Side-chain preferences of an antibody Fv against a Blastomonas Rieske protein

The antibody Fv covered a surface of loops and short stretches of strand on a Rieske domain-containing protein from Blastomonas. Leucine, alanine and aromatic side chains gave this surface a substantially nonpolar character, interrupted by polar residues and exposed backbone.

Target sequence: MTFTPVTPSDIAPGTTRFVQHEGAAFLVVRDGDGRVHALDGLCSHALLPLAGARVRRGHVICPHHGARFDITTGAAKGPPAHCGVSHYPAQEKDGMIELDLNP

Starting Fv: VH: QVQLQQSGPRLVRPSQTLSLTCAISGDSSSGNVIFWSWIRQSPSRGLEWLGRTLLRPSGRNDYAVSVKSRITVNPDTSRNQFTLQLNSVTPEDTALYYCAREVVILEGGIYSYFDYWGQGTLVTVSS VL: QSALTQPASVSGSPGQSITISCTGTSSEFRSIDGVNWYQQHPDKAPKVLLYEVTKRPSGVSSRFSGSKSGNTASLTISGLQAEDQADYHCSSLLRNNDVVFGGGTKLTVL

Predicted starting complex, target first:
């Protein structure tokens, strides 16, 4: 498990941040309890960015078609999504959000 | 300054698996999302995109509808390379095969283009 | 039928300008704004000339320019030179994430 800093920790609880790092896109999530999570930043079926996704009840909501993905697994939570997105281990260290980009 | 070096067999018998490797060197970070693609070219069909990989162990792969039942693109992040496997080949799979770096642009829409290409490998499928 | 249609060939004399068209013919075509252009000399890999219709990578001559009108993107080569003799391909991203290429245009410099 190798953690890489990707964005500052200044993400407000209950919000998301779209991050591009070293040729990949990620959606970083801080949940209502202040825990950090990270998902693939692109929806699987259309290369659509999850930028601007809202966080609600343990899911992110895709701004394009309202698809829901579990923030801890990336699993799709019913229609309209048919497949999930990848999940990445995340932690905070030294004022940075760090991801394990090779889990 | 990215270089893509291809390797693999140039003659494959029908019904076998075509397998090619693309090694990446001189890579520099981009502000855009980077995928790595296989593209082939034949006189009858021109350029055909086959598939792409994010080049991560748990990364995303996309395959062209025309070949998705037979194709696998495998990332090898430890060696900074990726492979093409095309199963059950026929003579219609004879082509010049390229690997290429695919830049995906998310600003102002969703677009992609290929900025660096390998040297090409002519693969002949015959008995 | 390809989603992108190009003329099979075009020709021009040194110093002239020529234009190569690339027309989208499929409702699955994501956007004309994502059309790219590649130059391919014999026995060489393609080289990107333009992306997103008009954008030129570093190192590509300003003699290559792009435009669009309706469902057609165009590549214009000004001040035609002998070294411009090559095949030219357009490409675009489809809604299903596939990439499609046009059939290619052979440019002959007279």
């Amino acid at each position: 498990m190798t953690f890489t800093p990707v964005t500052p920790s200044d993400i407000a609880p209950g919000t998301t941040r779209f991050v591009q790092h070293e040729g990949a896109a990620f959606l970083v999530v801080r949940d209502g309890d202040g825990r950090v999570h990270a998902l693939d930043g692109l929806c699987s079926h259309a290369l659509l960015p999850l930028a601007g996704a809202r966080v609600r009840r343990g899911h992110v909501i895709c701004p394009h078609h309202g698809a829901r993905f579990d923030i801890t697994t990336g699993a799709a939570k019913g229609p309209p999504a048919h497949c999930g997105v990848s999940h990445y281990p995340a932690q905070e260290k030294d004022g940075m959000i760090e991801l394990d980009l090779n889990p | 300054q990215v270089q893509l070096q291809q390797s693999g067999p140039r003659l494959v018998r029908p019904s076998q698996t075509l397998s090619l490797t693309c090694a990446i060197s001189g890579d520099s970070s981009s502000g855009n999302v980077i995928f790595w693609s296989w593209i082939r070219q034949s006189p009858s069909r021109g350029l055909e995109w086959l598939g792409r990989t994010l080049l991560r162990p748990s990364g995303r792969n996309d395959y062209a509808v025309s070949v998705k039942s037979r194709i696998t693109v495998n990332p090898d992040t430890s060696r900074n390379q990726f492979t093409l496997q095309l199963n059950s080949v026929t003579p219609e799979d004879t082509a010049l095969y390229y690997c290429a770096r695919e830049v995906v642009i998310l600003e102002g829409g969703i677009y992609s283009y290929f900025d660096y290409w390998g040297q090409g490998t002519l693969v002949t499928v015959s008995s | 039928q390809s989603a992108l249609t190009q003329p099979a060939s075009v020709s021009g004399s040194p110093g002239q300008s020529i234009t190569i068209s690339c027309t989208g013919t499929s409702s699955e075509f994501r956007s004309i704004d994502g059309v790219n252009w590649y130059q391919q000399h014999p026995d060489k890999a393609p080289k990107v000339l333009l992306y997103e219709v008009t954008k030129r990578p570093s190192g590509v001559s300003s003699r290559f320019s792009g435009s669009k009108s309706g469902n057609t993107a165009s590549l214009t080569i000004s001040g035609l030179q002998a070294e411009d003799q090559a095949d030219y391909h357009c490409s675009s991203l489809l809604r299903n994430n596939d990439v499609v290429f046009g059939g290619g245009t052979k440019l002959t410099v007279l």

Numbering runs sequentially along each chain; binder residues are marked heavy or light, and all others belong to the target. At the start, CDR-H1 lay against G23 and A24, CDR-H2 reached S86, L101 and N102, and both chains met the loop from L42 to P49.

All structures and all changes in binding were computed predictions, and none was checked by experiment. Each mutant was built on, and compared with, the best design to that point, called the baseline.

1. Heavy I34Y replaced a CDR-H1 isoleucine that rested on G23 and shared a backbone hydrogen bond with it. By the score, the mutant was level with the baseline and was not kept. Tyrosine preserved both interactions, and heavy L106 gained contact with P49. A bond between backbones probably depended little on the side chain.

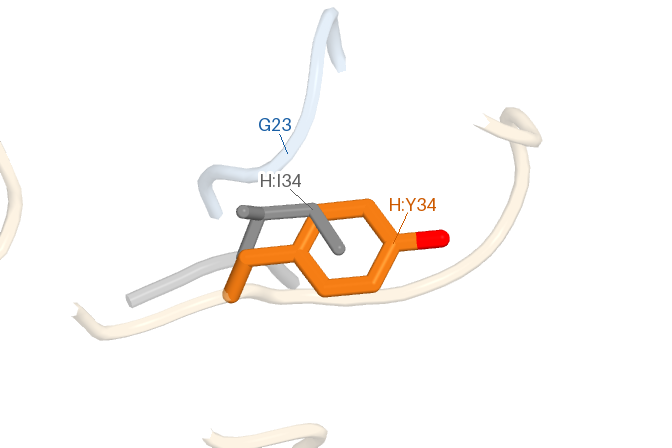
Heavy I34Y beside target G23, with the old side chain gray, the new one orange and the target blue. Throughout, dashed lines are the polar contacts of just the one model drawn; some don't hold up in repeat predictions, and the text doesn't count them.

2. Heavy G31N added a small amide to a CDR-H1 glycine that only grazed Q20. The score was essentially unchanged, and the baseline stayed. Asparagine engaged Q20 no more closely, while heavy I110 lost contact with P49.

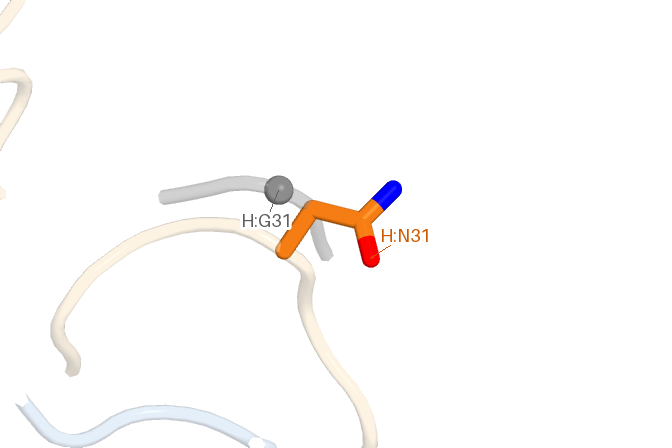
Heavy G31N, with no target residue near enough to be drawn.

3. Heavy G31L put a nonpolar side chain on the same glycine near Q20. This mutant was neither superior nor inferior by the score and was set aside. Leucine hydrogen-bonded to Q20 through its backbone. Since an amide and a hydrocarbon fared alike, the side chain here probably contributed little.

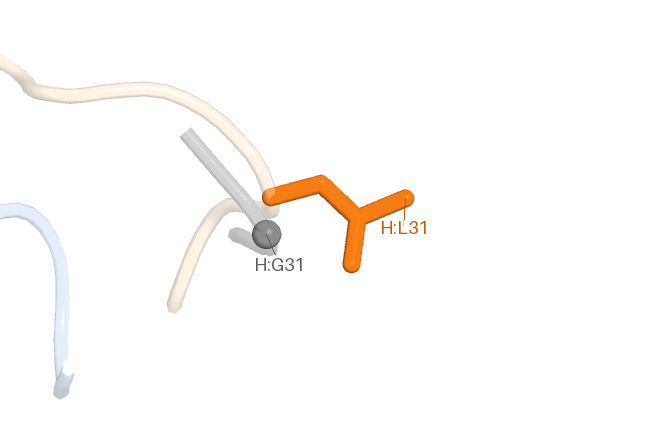
Heavy G31L, with no target residue within drawing distance.

4. Light N97L replaced a CDR-L3 asparagine that lay against A46 and L47 and hydrogen-bonded to the L47 backbone. The mutant was inferior by the score and was dropped. No reliable model of its complex was obtained, so the cause remained uncertain, although a leucine side chain could not have supplied that hydrogen bond.

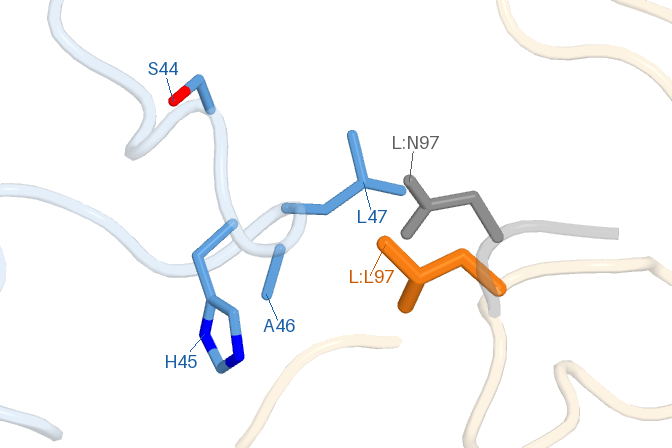
Light N97L beside target S44, H45, A46 and L47.

5. Heavy I110T shortened a CDR-H3 isoleucine that spanned L47, L48 and P49. Superior by the score, this mutant became the baseline. Threonine touched only L47 but hydrogen-bonded to its backbone, while heavy L106 picked up P49 and heavy L54 met A24. Threonine keeps the branched shape of isoleucine and adds a hydroxyl, which plausibly suited a spot where a nonpolar side chain adjoined exposed backbone.

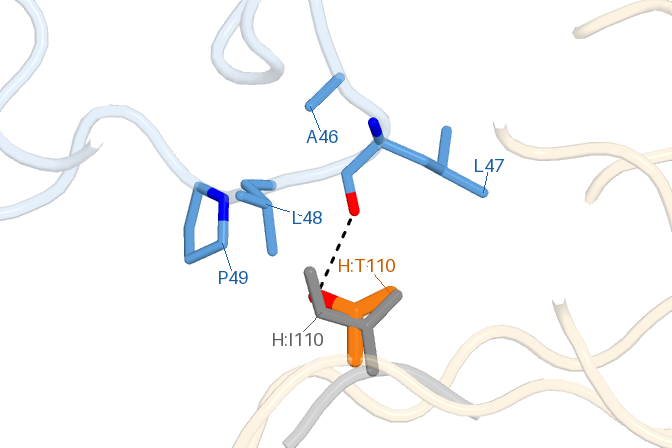
Heavy I110T beside target A46, L47, L48 and P49.

6. Heavy N32R + light L93I altered a CDR-H1 asparagine that brushed Q20 and G23, and a CDR-L3 leucine seated against L47. The pair proved inferior by the score and was discarded. Arginine formed a backbone-to-backbone hydrogen bond with G23, but isoleucine hardly reached L47, and heavy L106 left L42. Looser nonpolar packing may have been responsible, though neither mutation was tested alone.

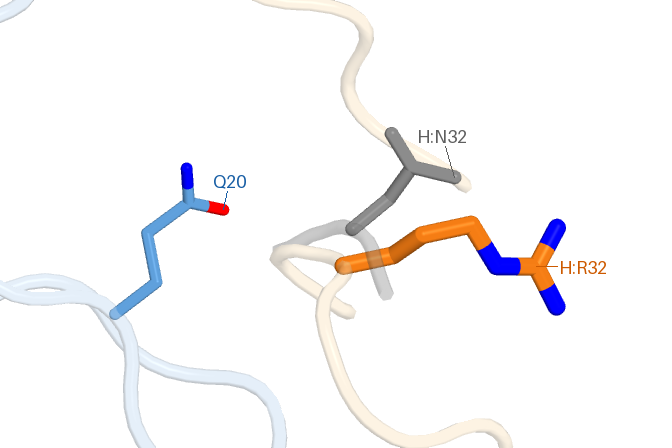
Heavy N32R beside target Q20.

7. Heavy L54I moved the branch point of a CDR-H2 side chain that contacted A24. The score did not separate this mutant from the baseline, so leucine remained. Isoleucine still met A24, and the loss of packing between heavy R56 and L101, and between light L93 and L47, carried no evident cost.

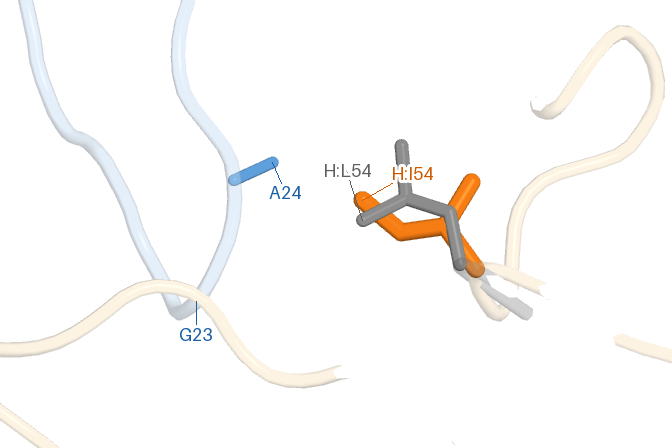
Heavy L54I beside target G23 and A24.

8. Light R30M removed the charge from a CDR-L1 residue at the fringe of L47 and L48. The mutant was comparable by the score and was not adopted. Methionine made no lasting contact with the target, suggesting that the position was peripheral.

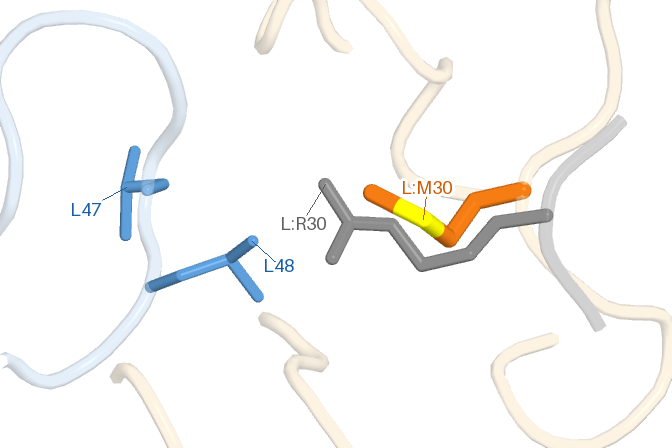
Light R30M near target L47 and L48.

9. Heavy V104A trimmed a CDR-H3 valine that packed against L47 in the baseline. By the score the result was inferior, and valine was retained. Alanine had no consistent contact with the target, presumably because a methyl group was too short to reach the leucine.

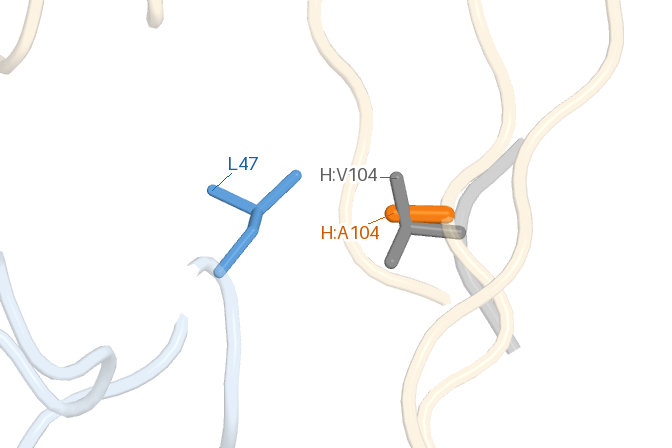
Heavy V104A beside target L47.

10. Heavy V104W placed a large aromatic ring where the same valine met L47. This mutant was far inferior by the score and was rejected. Tryptophan still touched L47, and heavy V33 and heavy T110 gained contacts with A25 and L48, respectively. However, heavy T110 lost its hydrogen bond to L47, heavy L54 left A24, and heavy R56 no longer packed against L101. The ring probably displaced its neighbours; together with the alanine result, this implied a space sized for valine.

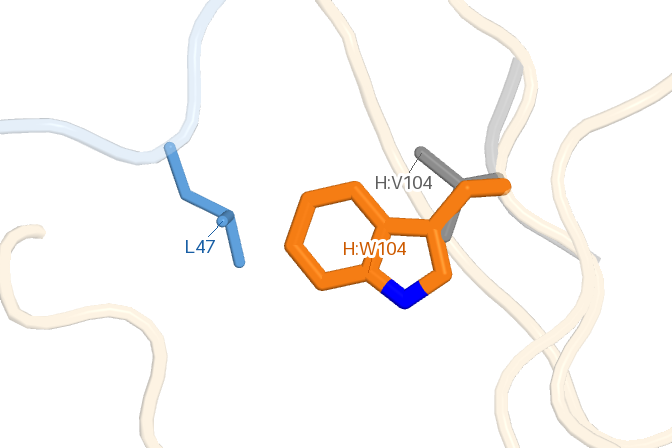
Heavy V104W beside target L47.

11. Heavy I34Y + heavy R56F changed the isoleucine on G23 and a CDR-H2 arginine that leaned on L101. The combination was inferior by the score, and the baseline stood. Both new residues kept those contacts, and heavy V33 reached A25. Heavy P57 shifted from N102 to F26 and Y88, heavy S58 lost its backbone hydrogen bond to S86, and heavy L54 left A24. Because heavy I34Y had been neutral on an earlier baseline, suspicion fell on phenylalanine disturbing CDR-H2, although heavy R56F was never isolated.

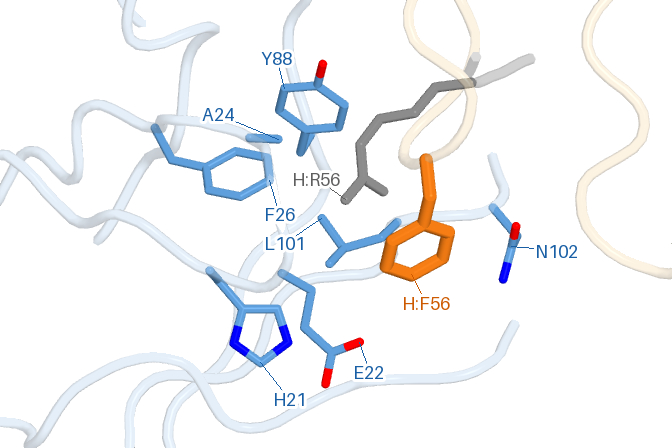
Heavy R56F among target residues including A24, F26, Y88, L101 and N102.

12. Heavy L54Y + light N97E replaced the leucine on A24 and the asparagine that touched A46 and L47 and bonded to the L47 backbone. The double mutant was superior by the score, and both mutations were carried forward. Tyrosine stayed on A24 and added a hydrogen bond to the A25 backbone, while glutamate reproduced the contacts of asparagine. Either the added bond or the new charge might have helped, and this comparison could not distinguish them.

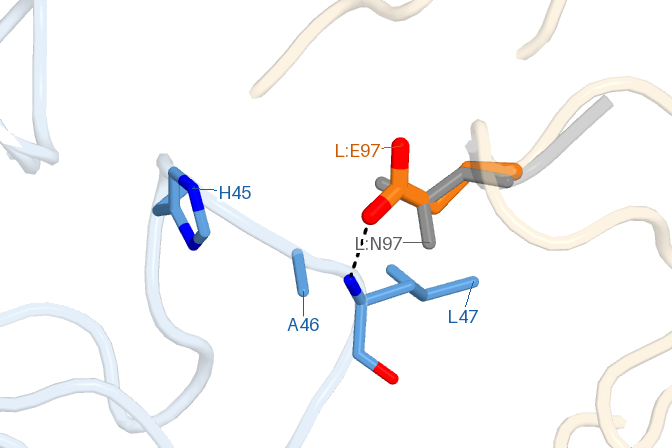
Light N97E beside target H45, A46 and L47.

13. Heavy T110Q lengthened the polar residue that touched L47 and bonded to its backbone. Threonine stayed, as the mutant was inferior by the score. Glutamine lay against L48 and P49 without making the bond; heavy L106 lost L42 and P49, and heavy P57 lost N102. Polarity alone seemed insufficient, perhaps because the longer side chain carried its amide past the L47 backbone.

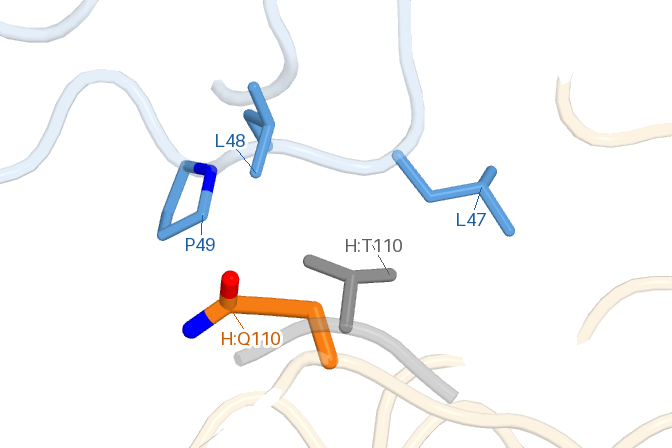
Heavy T110Q beside target L47, L48 and P49.

14. Heavy Y54N removed the ring that rested on A24 and the hydroxyl available to the A25 backbone. By the score the two designs were about equal, and tyrosine remained. Asparagine merely skimmed D40, and heavy P57 lost N102. The tyrosine contacts thus appeared dispensable, which hinted, without proving, that light N97E had mattered in mutant 12.

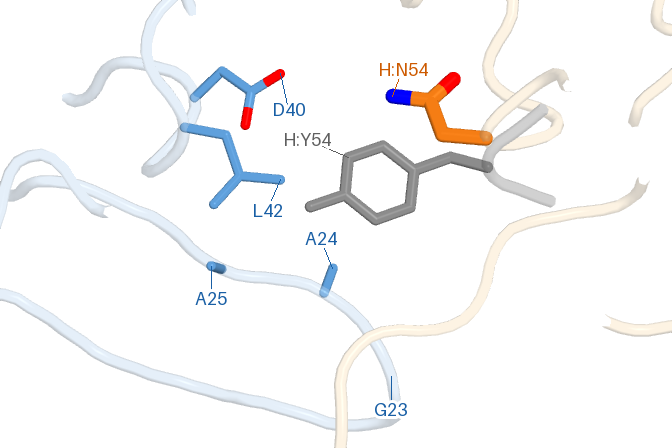
Heavy Y54N among target G23, A24, A25, D40 and L42.

15. Heavy P57V replaced a CDR-H2 proline that sat against N102. The score placed this mutant as superior, making it the baseline. Valine nestled among A24, F26, Y88 and L101. The backbone of heavy S58 exchanged its hydrogen bond to S86 for bonds to Y88 and the L101 backbone, and heavy Y54 bonded to D40, although heavy L106 left L42. Removing the proline ring probably freed the loop to settle a nonpolar side chain into this hydrophobic patch.

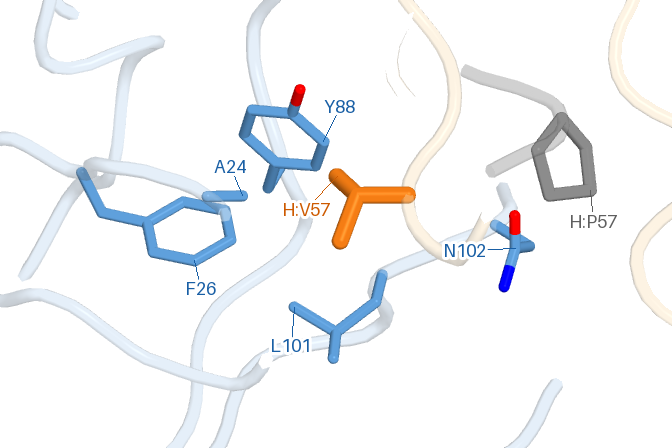
Heavy P57V among target A24, F26, Y88, L101 and N102, with the old binder laid onto the new pose.

16. Heavy T110W put an indole in place of the threonine bonded to the L47 backbone. The outcome was far inferior by the score, and the mutation was abandoned. Tryptophan spread over L48, P49 and H64 but lacked that bond. Heavy V33 gained A25, while heavy S58 lost a backbone hydrogen bond to N102. As with isoleucine and glutamine, wider coverage apparently did not compensate for the absence of a short, well-placed hydroxyl.

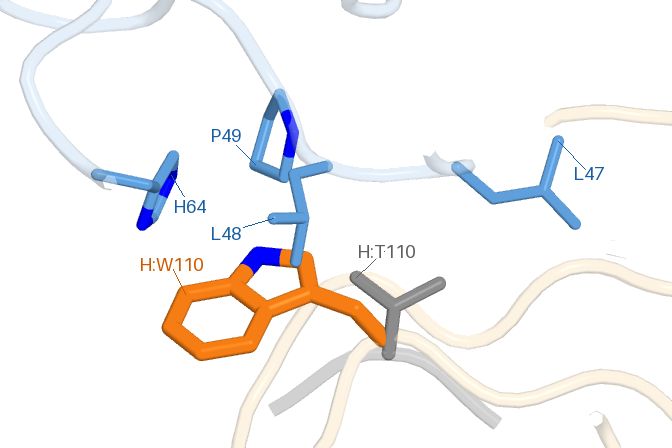
Heavy T110W beside target L47, L48, P49 and H64.

17. Light E97I substituted a branched hydrocarbon for the glutamate, which in this baseline touched A46 and L47 without a hydrogen bond. The mutant was superior by the score and was adopted. Isoleucine contacted A46, neighbouring light N96 formed a backbone-to-backbone hydrogen bond with L47, and heavy L106 regained L42, while light L93 left L47. Hydrophobicity alone was an unlikely explanation, given the result with leucine in mutant 4. Branching next to the backbone may have favored a different loop shape, or the intervening mutations may have changed what the position tolerated.

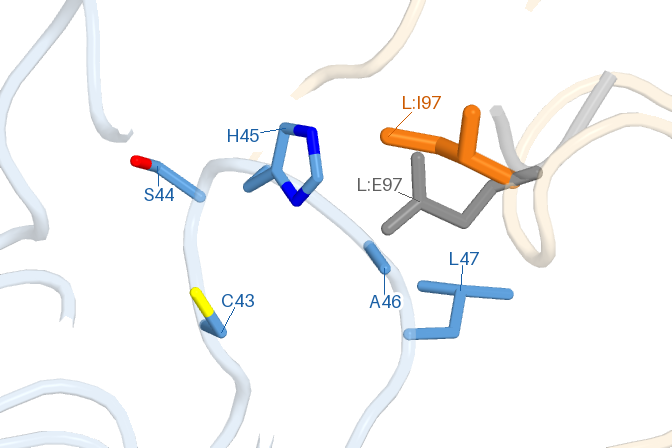
Light E97I beside target C43, S44, H45, A46 and L47.

Mutant 17 was the best design overall and was far superior to the start by the score. It carried heavy L54Y + heavy P57V + heavy I110T + light N97I, and its interface was predicted with confidence.

Final Fv: VH: QVQLQQSGPRLVRPSQTLSLTCAISGDSSSGNVIFWSWIRQSPSRGLEWLGRTYLRVSGRNDYAVSVKSRITVNPDTSRNQFTLQLNSVTPEDTALYYCAREVVILEGGTYSYFDYWGQGTLVTVSS VL: QSALTQPASVSGSPGQSITISCTGTSSEFRSIDGVNWYQQHPDKAPKVLLYEVTKRPSGVSSRFSGSKSGNTASLTISGLQAEDQADYHCSSLLRNIDVVFGGGTKLTVL

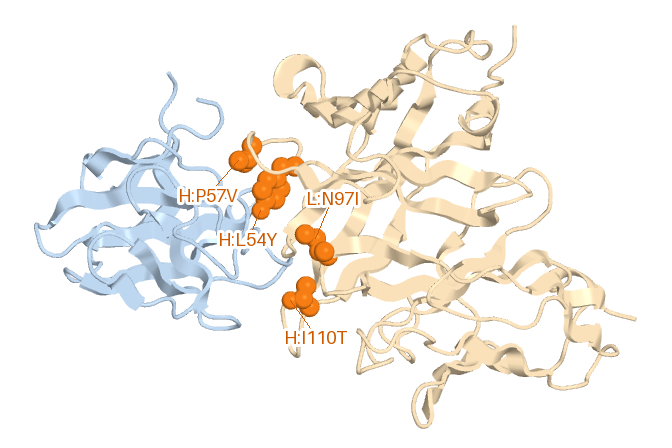
The final complex, with the target pale blue, the binder pale orange and the side chains that differ from the start as orange spheres.

Taken together, the predictions favored a binder that surrounded the L47 side chain while hydrogen-bonding to its backbone. In the final model, heavy F35 and heavy R52 packed against it, heavy T110 and light N96 supplied the bonds, and heavy L106 covered nearby F18, L42 and P49. The preferred side chains around this loop were compact and branched: threonine at heavy 110, valine at heavy 104 and, in the final context, isoleucine at light 97.

At the patch formed by A24, F26, Y88 and L101, the predictions favored a small nonpolar valine over proline at heavy 57. Backbone bonds from heavy S58 and heavy I34, and a salt bridge between heavy R60 and D40, extended the modelled interface. Heavy 31, 34 and 54 and light 30 tolerated the single substitutions tried. The predictions argued against longer or bulkier residues at heavy 110, against shrinking or greatly enlarging heavy 104, and against assuming that leucine could stand in for isoleucine at light 97. Tryptophan in CDR-H3 beside the L47 loop carried the largest predicted cost to binding.